# Binding a strand edge on a RimJ/RimL acetyltransferase

An exposed β-strand offers backbone hydrogen bonds to almost any peptide that can lie alongside it, but water offers them too. A binder must therefore pair with the strand while fitting the hydrophobic and charged groups on either side. This was the problem posed by a RimJ/RimL family protein N-acetyltransferase from *Rudaeicoccus suwonensis*, approached here with a 63-residue minibinder. All structures and binding effects were computed, not measured.

Target sequence: MCVPPRWDDEALTALGVNGFGGAADPRVITALAGDGGRIDSLDLVVAARGRPGPQRLLVPRPDLDRHPRAQLAASWRDELQVLGLADSADVIVTCGRGLGGLAEIGFELAPEVRGGGLIGAVLEATTHLVCPGEVLLASASPGNVASVRALLAVGFAPIGSVQLFSPRGVDA

Starting binder sequence: GRPWTLWKVKDLAKSEENQRGLLLRDPDGRYAYLTFNTKEERDEVFEAMAKRVSEVKELIISN

Predicted starting complex, target first:
Amino acid sequence: MCVPPRWDDEALTALGVNGFGGAADPRVITALAGDGGRIDSLDLVVAARGRPGPQRLLVPRPDLDRHPRAQLAASWRDELQVLGLADSADVIVTCGRGLGGLAEIGFELAPEVRGGGLIGAVLEATTHLVCPGEVLLASASPGNVASVRALLAVGFAPIGSVQLFSPRGVDA
Amino acid sequence: GRPWTLWKVKDLAKSEENQRGLLLRDPDGRYAYLTFNTKEERDEVFEAMAKRVSEVKELIISN
């Protein structure tokens, strides 16, 4: 059995001259992306743990696989499941294996159903899509205050931020 | 989609507070740089990711 090395801070320090300053993370990202690479925006990362018990709000909706949210999720996640409400297309949820193989959700509500409390029920339901105690991630633009507030209200906790990037010629 | 895998992570923190970073690279050469609020949260997520990466790599090697 081949066990990968444990990740630690010293591996990341080797890329930095003089260690971390206020600019060290941008320097590493810029160096690894290289000339002509793609550097995406910085997003907030929040986490919850799977809650026991069933949920019935979200049902499989593979018919929504062409939705832009589902297409984006498919480019970054494995084992993707697309879910939504039984009787409408007003809600789309994606759940798949994303960063580091951890479960990660995405979600979108149609404008006409926003602000009515539905988002809280939807996000609560997502915490049942993984095994009890399993880490479940979500990310959101910091300026997407509504999504951030809804995630926090359900019990997701902010744990940090993420920036995706790739060298020239690599699909993102 | 394609599976995410962890490989060597290099921390670029220059102070104890900056030991909050993780760098990920997938098999296609895409990167994610994560910065956490605390070292403890970074370490917890790192452990969870390391377990998943070990499971994925072991499966590939065994097959």

In the starting model, the binder's third strand and the following loop paired with target Ile159, Ser161, Gln163 and Phe165. The binder's helix lay against the target's Leu99–Leu102 segment. Each round mutated the template, meaning the best design so far, and was judged against it.

## The paired strand and adjoining helix

In round 1, A13N/T35S/N37F/R52K yielded a binder predicted to be tighter, and it became the template. The pose shifted. Just past the paired strand, binder Phe37 kept the backbone bond to target Ile159 and traded asparagine's hydrogen bond to Pro158 for packing across Pro158, Ile159 and Gly160. In the helix, binder Lys52 formed a salt bridge with target Glu134, whereas arginine had pressed against the like-charged Arg97. Binder Ser35 preserved the pairing with target Ser161, and Asn13 made no steady contact. Better packing and charge matching were plausible contributors, although neither was isolated.

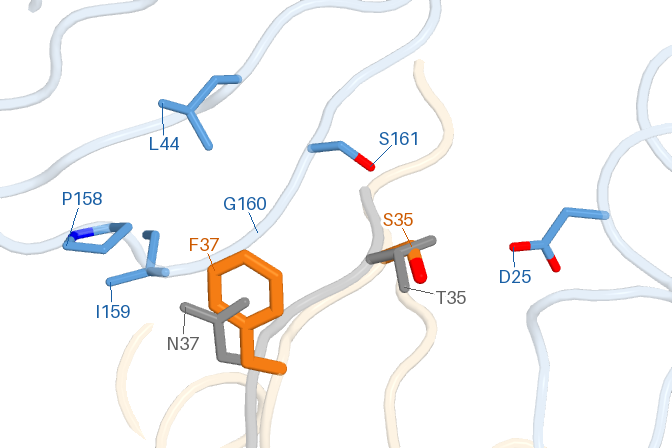
N37F and T35S beside target Pro158, Ile159, Gly160 and Ser161, with old side chains gray, new ones orange and target residues blue. Here and below, any dashes link polar atoms that lie close in one sampled model; the discussion ignores those that don't recur across predictions.

In round 2, P3A/L24D/F36M/A48V moved predicted binding sharply downward, leaving no reliable pose. Binder Leu24, Phe36 and Ala48 had rested on target Leu99, Ile159 and Leu102 respectively, while Pro3 only grazed Asp78. Placing a carboxylate against a leucine may have been costly, but the other mutations could have contributed.

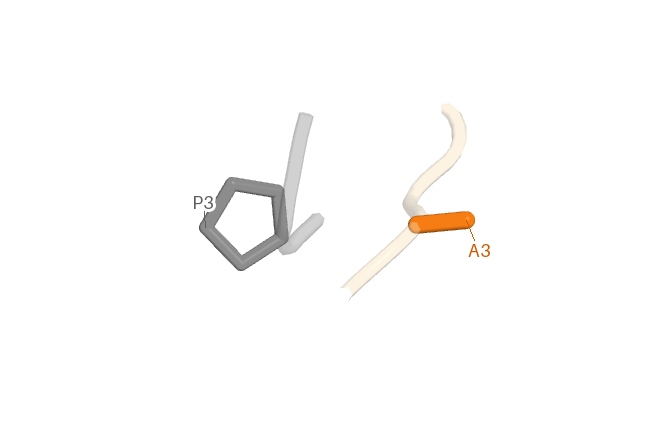
P3A, with the variant laid onto the earlier pose and no target residue close enough to draw.

For the E41D variant of round 3, predicted affinity improved, and the mutation was carried forward. This binder helix residue packed against target Ile159 both before and after losing a methylene group, so the contacts did not explain the gain.

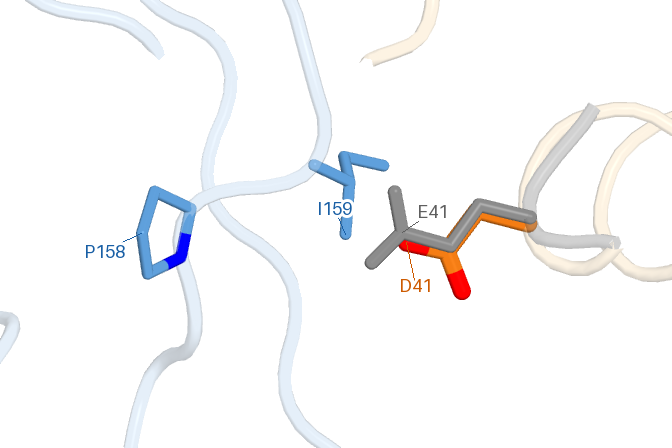
E41D beside target Pro158 and Ile159.

Round 4 introduced E17K/L23K/M49F, and the prediction was greatly weakened binding, with no dependable placement on the target. Binder Leu23, in the second strand, had covered target Leu32 and Phe165, and helix residue Met49 had fitted against Leu99, Gly100 and Leu102. A charge at the first site or a rigid ring at the second could have disrupted that packing. Binder Glu17 had been marginal to the interface.

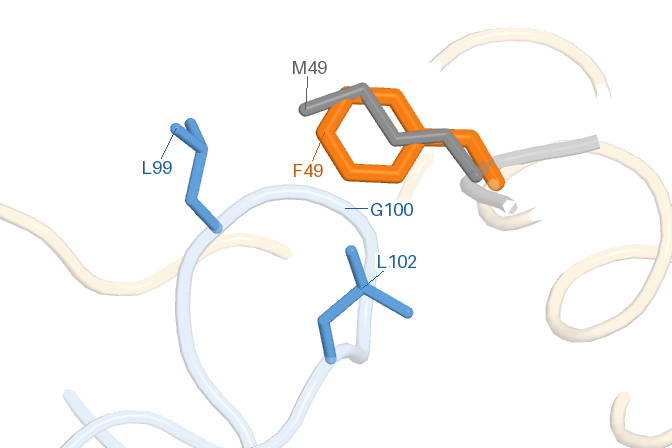
M49F beside target Leu99, Gly100 and Leu102.

## Side chains flanking the strand pair

In round 5, Y33E gave a binder predicted to be looser. Glutamate kept the backbone pairing with target Gln163 but lost tyrosine's packing on Ile29, instead touching Ala23 and hydrogen bonding to the Ala24 backbone. The pose shifted, and binder Leu23 left target Leu32. The new polar contact apparently did not repay the lost hydrophobic cover.

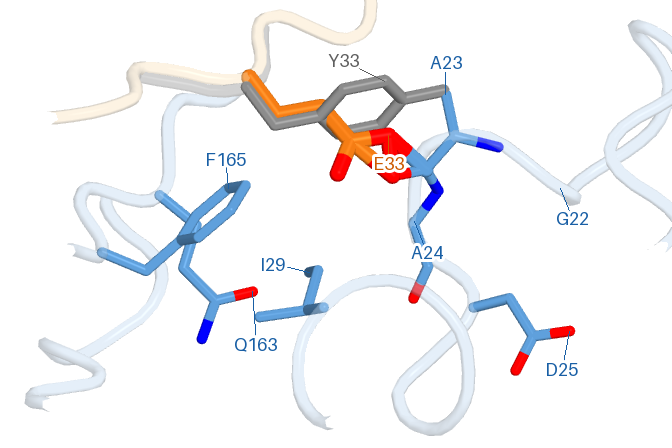
Y33E among target Ala23, Ala24, Ile29 and Gln163.

After L23H/Y33H/V45F in round 6, modelled binding fell steeply, and no convincing complex emerged. The histidines replaced binder side chains that had covered target Leu32, Phe165 and Ile29, and were perhaps too polar for that surface. Binder Val45 had only brushed target Leu102 and Ile159, and a phenylalanine there might also have crowded the helix.

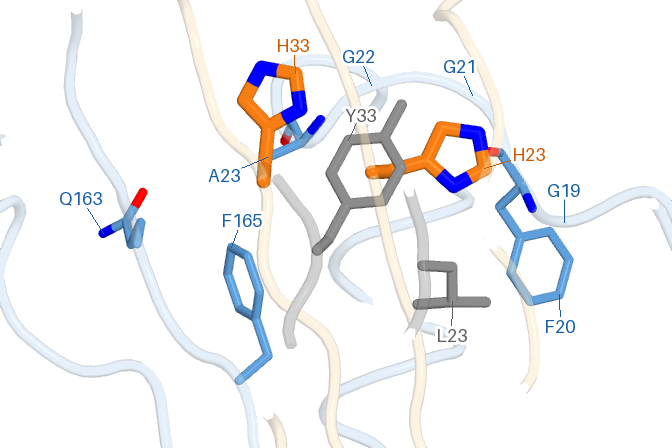
Y33H and L23H near target Phe20, Ala23, Gln163 and Phe165.

For S35T/F37N/K52R in round 7, predicted affinity declined. Binder Thr35 still paired with target Ser161, and Asn37 recovered its hydrogen bond to Pro158 at the expense of the ring's broader packing. Binder Arg52 exchanged the salt bridge to target Glu134 for one to Glu79 and again pressed on Arg97. Because Asn13 remained, this reversal supported the three round 1 residues as a group, without separating them.

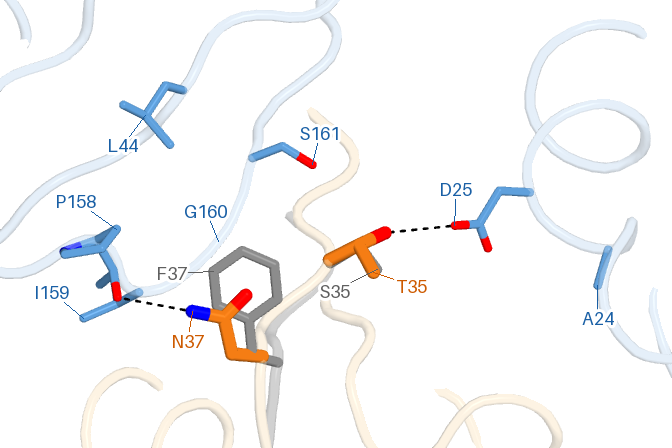
F37N and S35T beside target Pro158, Ile159, Gly160 and Ser161.

Round 8 tested D28L, which left predicted binding essentially unchanged and was not retained. Either side chain in this binder loop merely skimmed target Val170. Elsewhere, binder Trp7 gained contact with target Trp76, and binder Arg30 bonded to the backbone of target Ser75, with no evident net benefit.

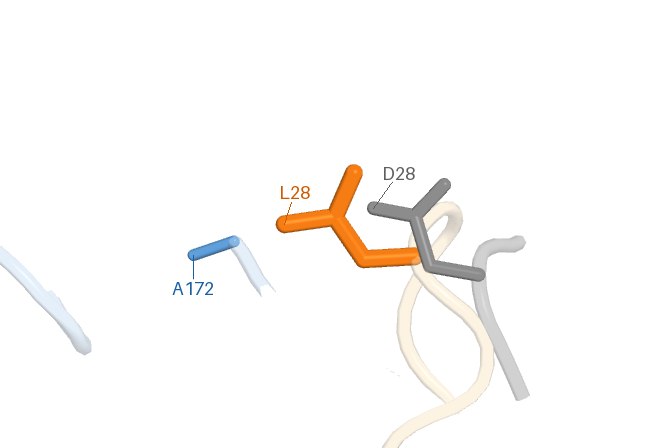
D28L near target Ala172.

In round 9, E17D/R30L/Y33K/E44D produced a looser binder in the model. Binder Arg30 had lain along target Ser166 and Val170 and formed a salt bridge with Asp171, whereas leucine packed on Trp76. The shorter Asp44 of the binder lost the salt bridge to target Arg49, and Asp17 made no steady contact. Binder Lys33 still reached target Ile29, but the pose shifted and binder Leu23 left target Leu32. The lost ion pairs offered one possible explanation.

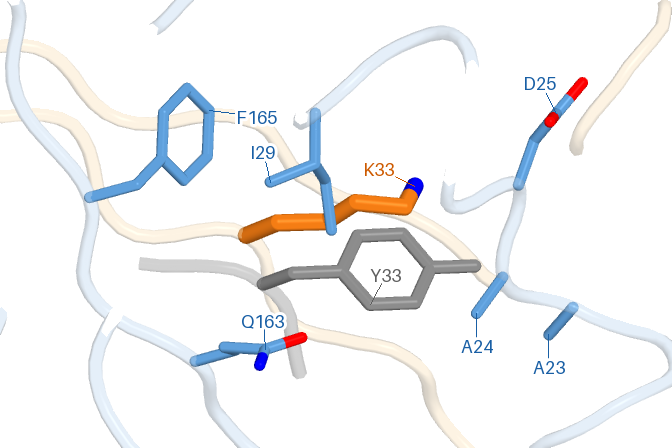
Y33K among target Ala24, Ile29 and Gln163.

With L23M/M49L in round 10, computed binding dropped far below the template's, and the pose became indeterminate. Both replacements were hydrophobic, yet the swap removed a branched side chain from target Leu32 and Phe165 and introduced one against Leu99, Gly100 and Leu102. Shape therefore seemed to matter at one or both sites, or within the binder's own fold.

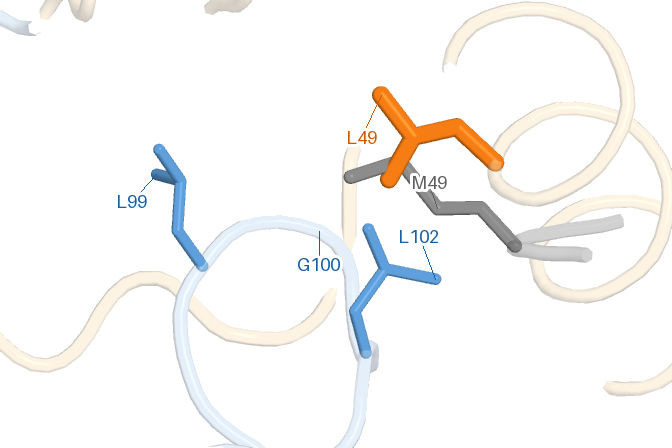
M49L beside target Leu99, Gly100 and Leu102.

For L6A/L23Q in round 11, expected affinity declined. Binder position 6 remained at the fringe near target Gly101, but Gln23 abandoned Leu32 and Phe165 for Phe20. Binder Tyr31 and Tyr33 also lost their packing on target Leu32 and Ile29 respectively. A new hydrogen bond from binder Thr5 to target Asp78 apparently could not offset the disturbed hydrophobic cluster.

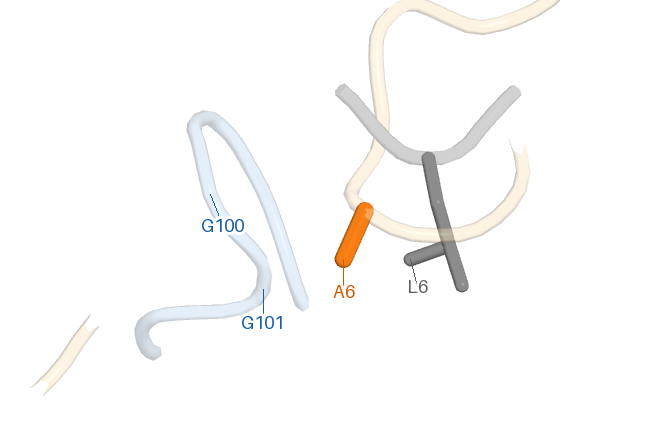
L6A near target Gly100 and Gly101, with the old binder laid onto the new pose.

Round 12 introduced Y31D, and binding was predicted to weaken. Aspartate retained the backbone bond and some packing with target Phe165 but lost the ring's contacts with Leu32 and Pro167. Binder Tyr33 moved from target Ile29 onto Leu32 and Phe165. A short, charged side chain seemed poorly suited to this nonpolar patch.

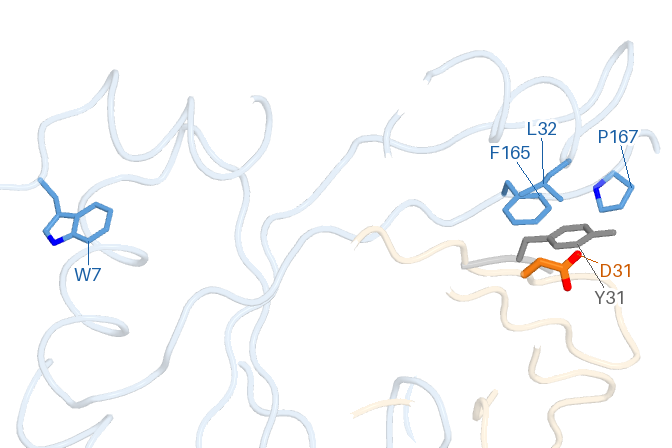
Y31D among target Trp7, Leu32, Phe165 and Pro167.

## The outer strands, loops and neighboring contacts

In round 13, T5N/R20K yielded a binder predicted to be about equivalent to the template, which was kept. In the binder's first strand, Asn5 just reached target Asp78, where threonine had made no steady contact. Loop position 20 stayed clear of the target with either basic residue.

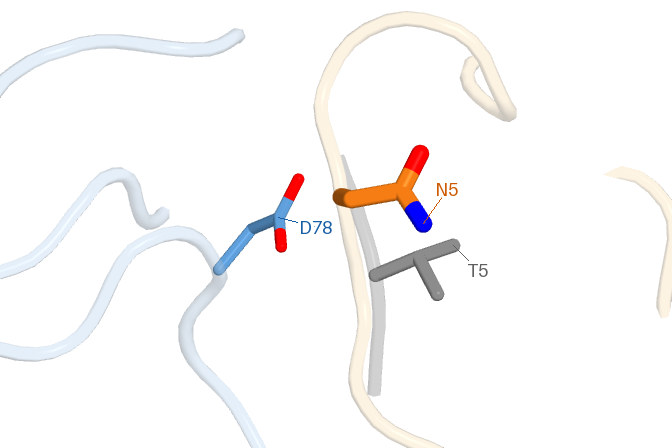
T5N near target Asp78.

In round 14, W7E/F36E/E44S sent modelled binding sharply downward, and no trustworthy pose was found. Binder Phe36 had packed on target Ile159 and Glu44 had paired with Arg49, while Trp7 only skirted Gly98, Gly100 and Gly101. Replacing two aromatic strand residues with acids could have damaged the fold as well as the interface.

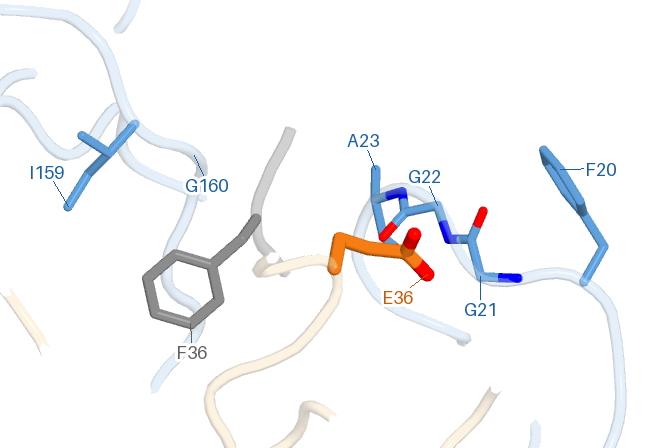
F36E near target Ile159 and Gly160, with the variant laid onto the earlier pose.

For L6N/W7Q/Y31Q in round 15, predicted affinity held roughly steady, and the template stood. Binder positions 6 and 7 lost their faint contacts. Binder Gln31 kept the pairing with target Phe165 and replaced ring packing with a hydrogen bond to the Leu32 backbone. In the shifted pose, binder Phe37 gained target Leu44, while binder Leu23 and Tyr33 lost target Phe165 and Ile29. Tyr31 was thus replaceable in this context, perhaps because glutamine is neutral and reaches farther than aspartate.

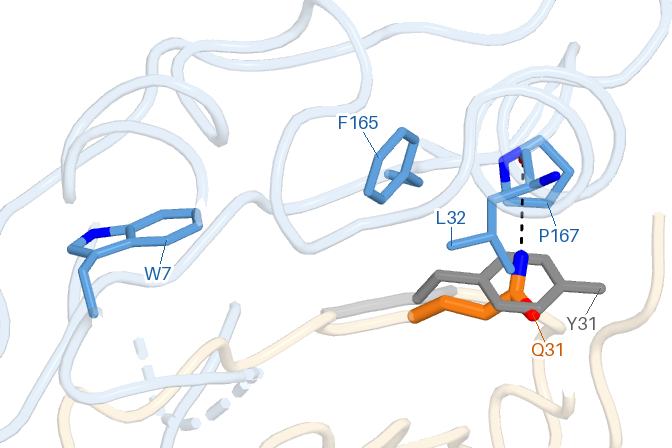
Y31Q among target Trp7, Leu32, Phe165 and Pro167.

Round 16 introduced G21H/E55S, for which binding was predicted to be much stronger, making this the template. Neither binder position, in the second and fourth strands, contacted the target steadily before or after. The pose shifted, however: binder Trp4 reached target Gly100, Arg30 bonded to the target's Ser75 backbone, and Phe37 gained target Leu44, although Leu23 lost target Leu32. The effect may have been indirect, through the binder's conformation or charge.

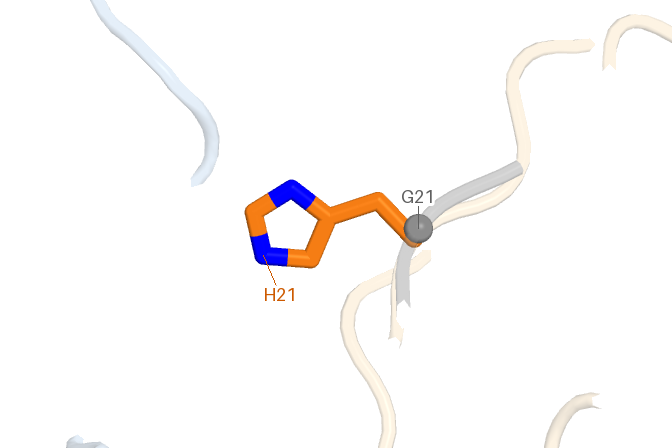
G21H, with no target residue close enough to draw.

In round 17, N18D/Q19N/R20K gave a binder expected to be tighter, and all three mutations were carried forward. This binder loop made no steady target contact in either form, but binder Trp4 gained a hydrogen bond to the backbone of target Gly98. Altered loop geometry might have repositioned the first strand, though the contacts established no cause.

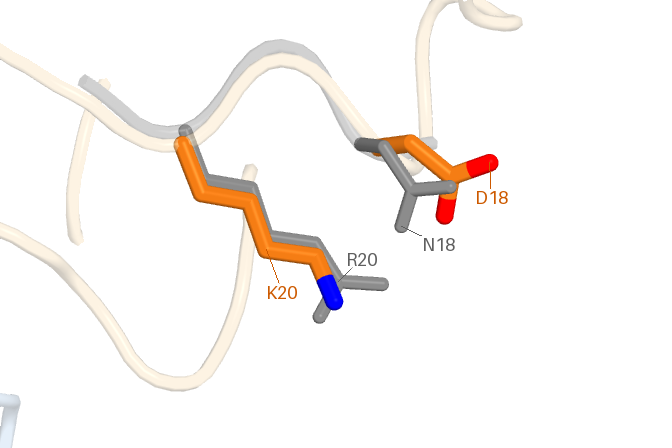
N18D and R20K, with the old binder laid onto the new pose and no target residue close enough to draw.

After R30L/L34F/S35P in round 18, predicted binding moved downward. Binder Leu30 packed on target Trp76 and Leu164 but lost arginine's bond to Ser75 and its reach to Val170 and Ala172. Binder Phe34 left target Val162 for a broader surface including Val45, Leu99 and Ile159, while Pro35 kept a backbone bond with target Ser161. Elsewhere, the salt bridge between binder Arg2 and target Asp78 disappeared, as did binder Trp4's packing on target Trp76. Added bulk at the center may have displaced these outer contacts.

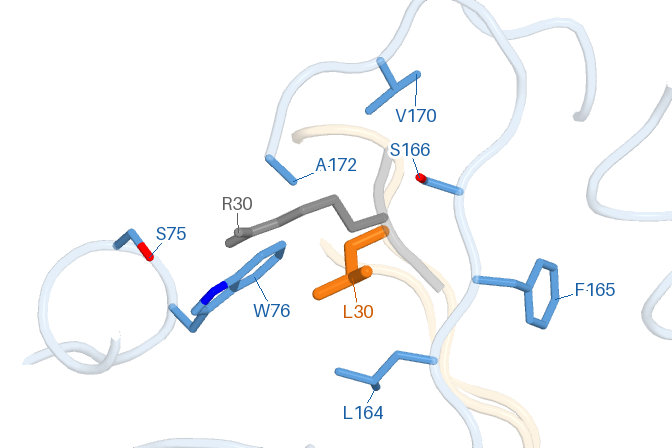
R30L among target Ser75, Trp76, Leu164, Val170 and Ala172.

## The assembled interface

The best design came from round 17 and combined the mutations of rounds 1, 3, 16 and 17. It was predicted to bind far better than the starting binder, with a confidently modelled interface.

Final binder sequence: GRPWTLWKVKDLNKSEEDNKHLLLRDPDGRYAYLSFFTKEDRDEVFEAMAKKVSSVKELIISN

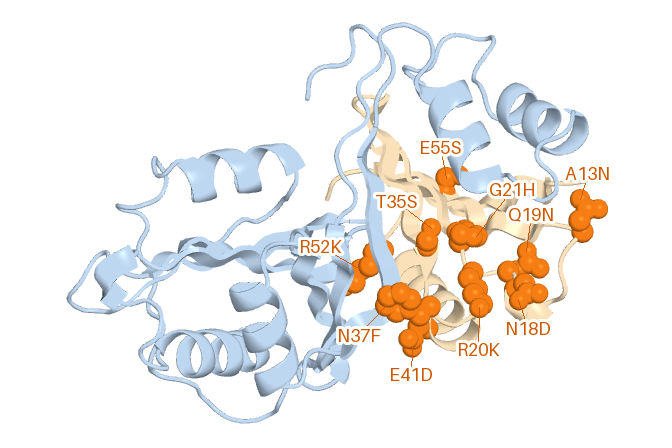
The final complex, with the target pale blue, the binder pale orange and side chains that differ from the start shown as orange spheres.

The predictions favored a binder that paired with the target strand through positions 31, 33, 35 and 37 and covered the nonpolar surfaces beside it. Binder Leu23, Tyr31 and Tyr33 covered the patch formed by target Ile29, Leu32 and Phe165. Binder Phe36 and Phe37 lay on target Ile159, with the shorter acid, Asp41, preferred alongside. Binder Trp4, Leu24 and the flexible Met49 packed against the target's Leu99–Leu102 segment, with lysine at nearby position 52.

Polar groups completed the rim. Binder Arg2 paired with target Asp78, binder Glu44 with target Arg49, and binder Arg25 and Lys57 with target Asp9. The long Arg30 of the binder reached the target's Ser75 backbone, and in the final model binder His21 hydrogen bonded to target Asp25.

The clearest changes to avoid were acids at binder positions 31 and 33, each unfavorable alone. Every variant that replaced Leu23, Arg30, Phe36, Glu44 or Met49 also fared worse, though always with accompanying mutations. The predictions thus favored preserving the shape of the hydrophobic contacts and the reach of the charged ones, while leaving room to vary positions outside the interface.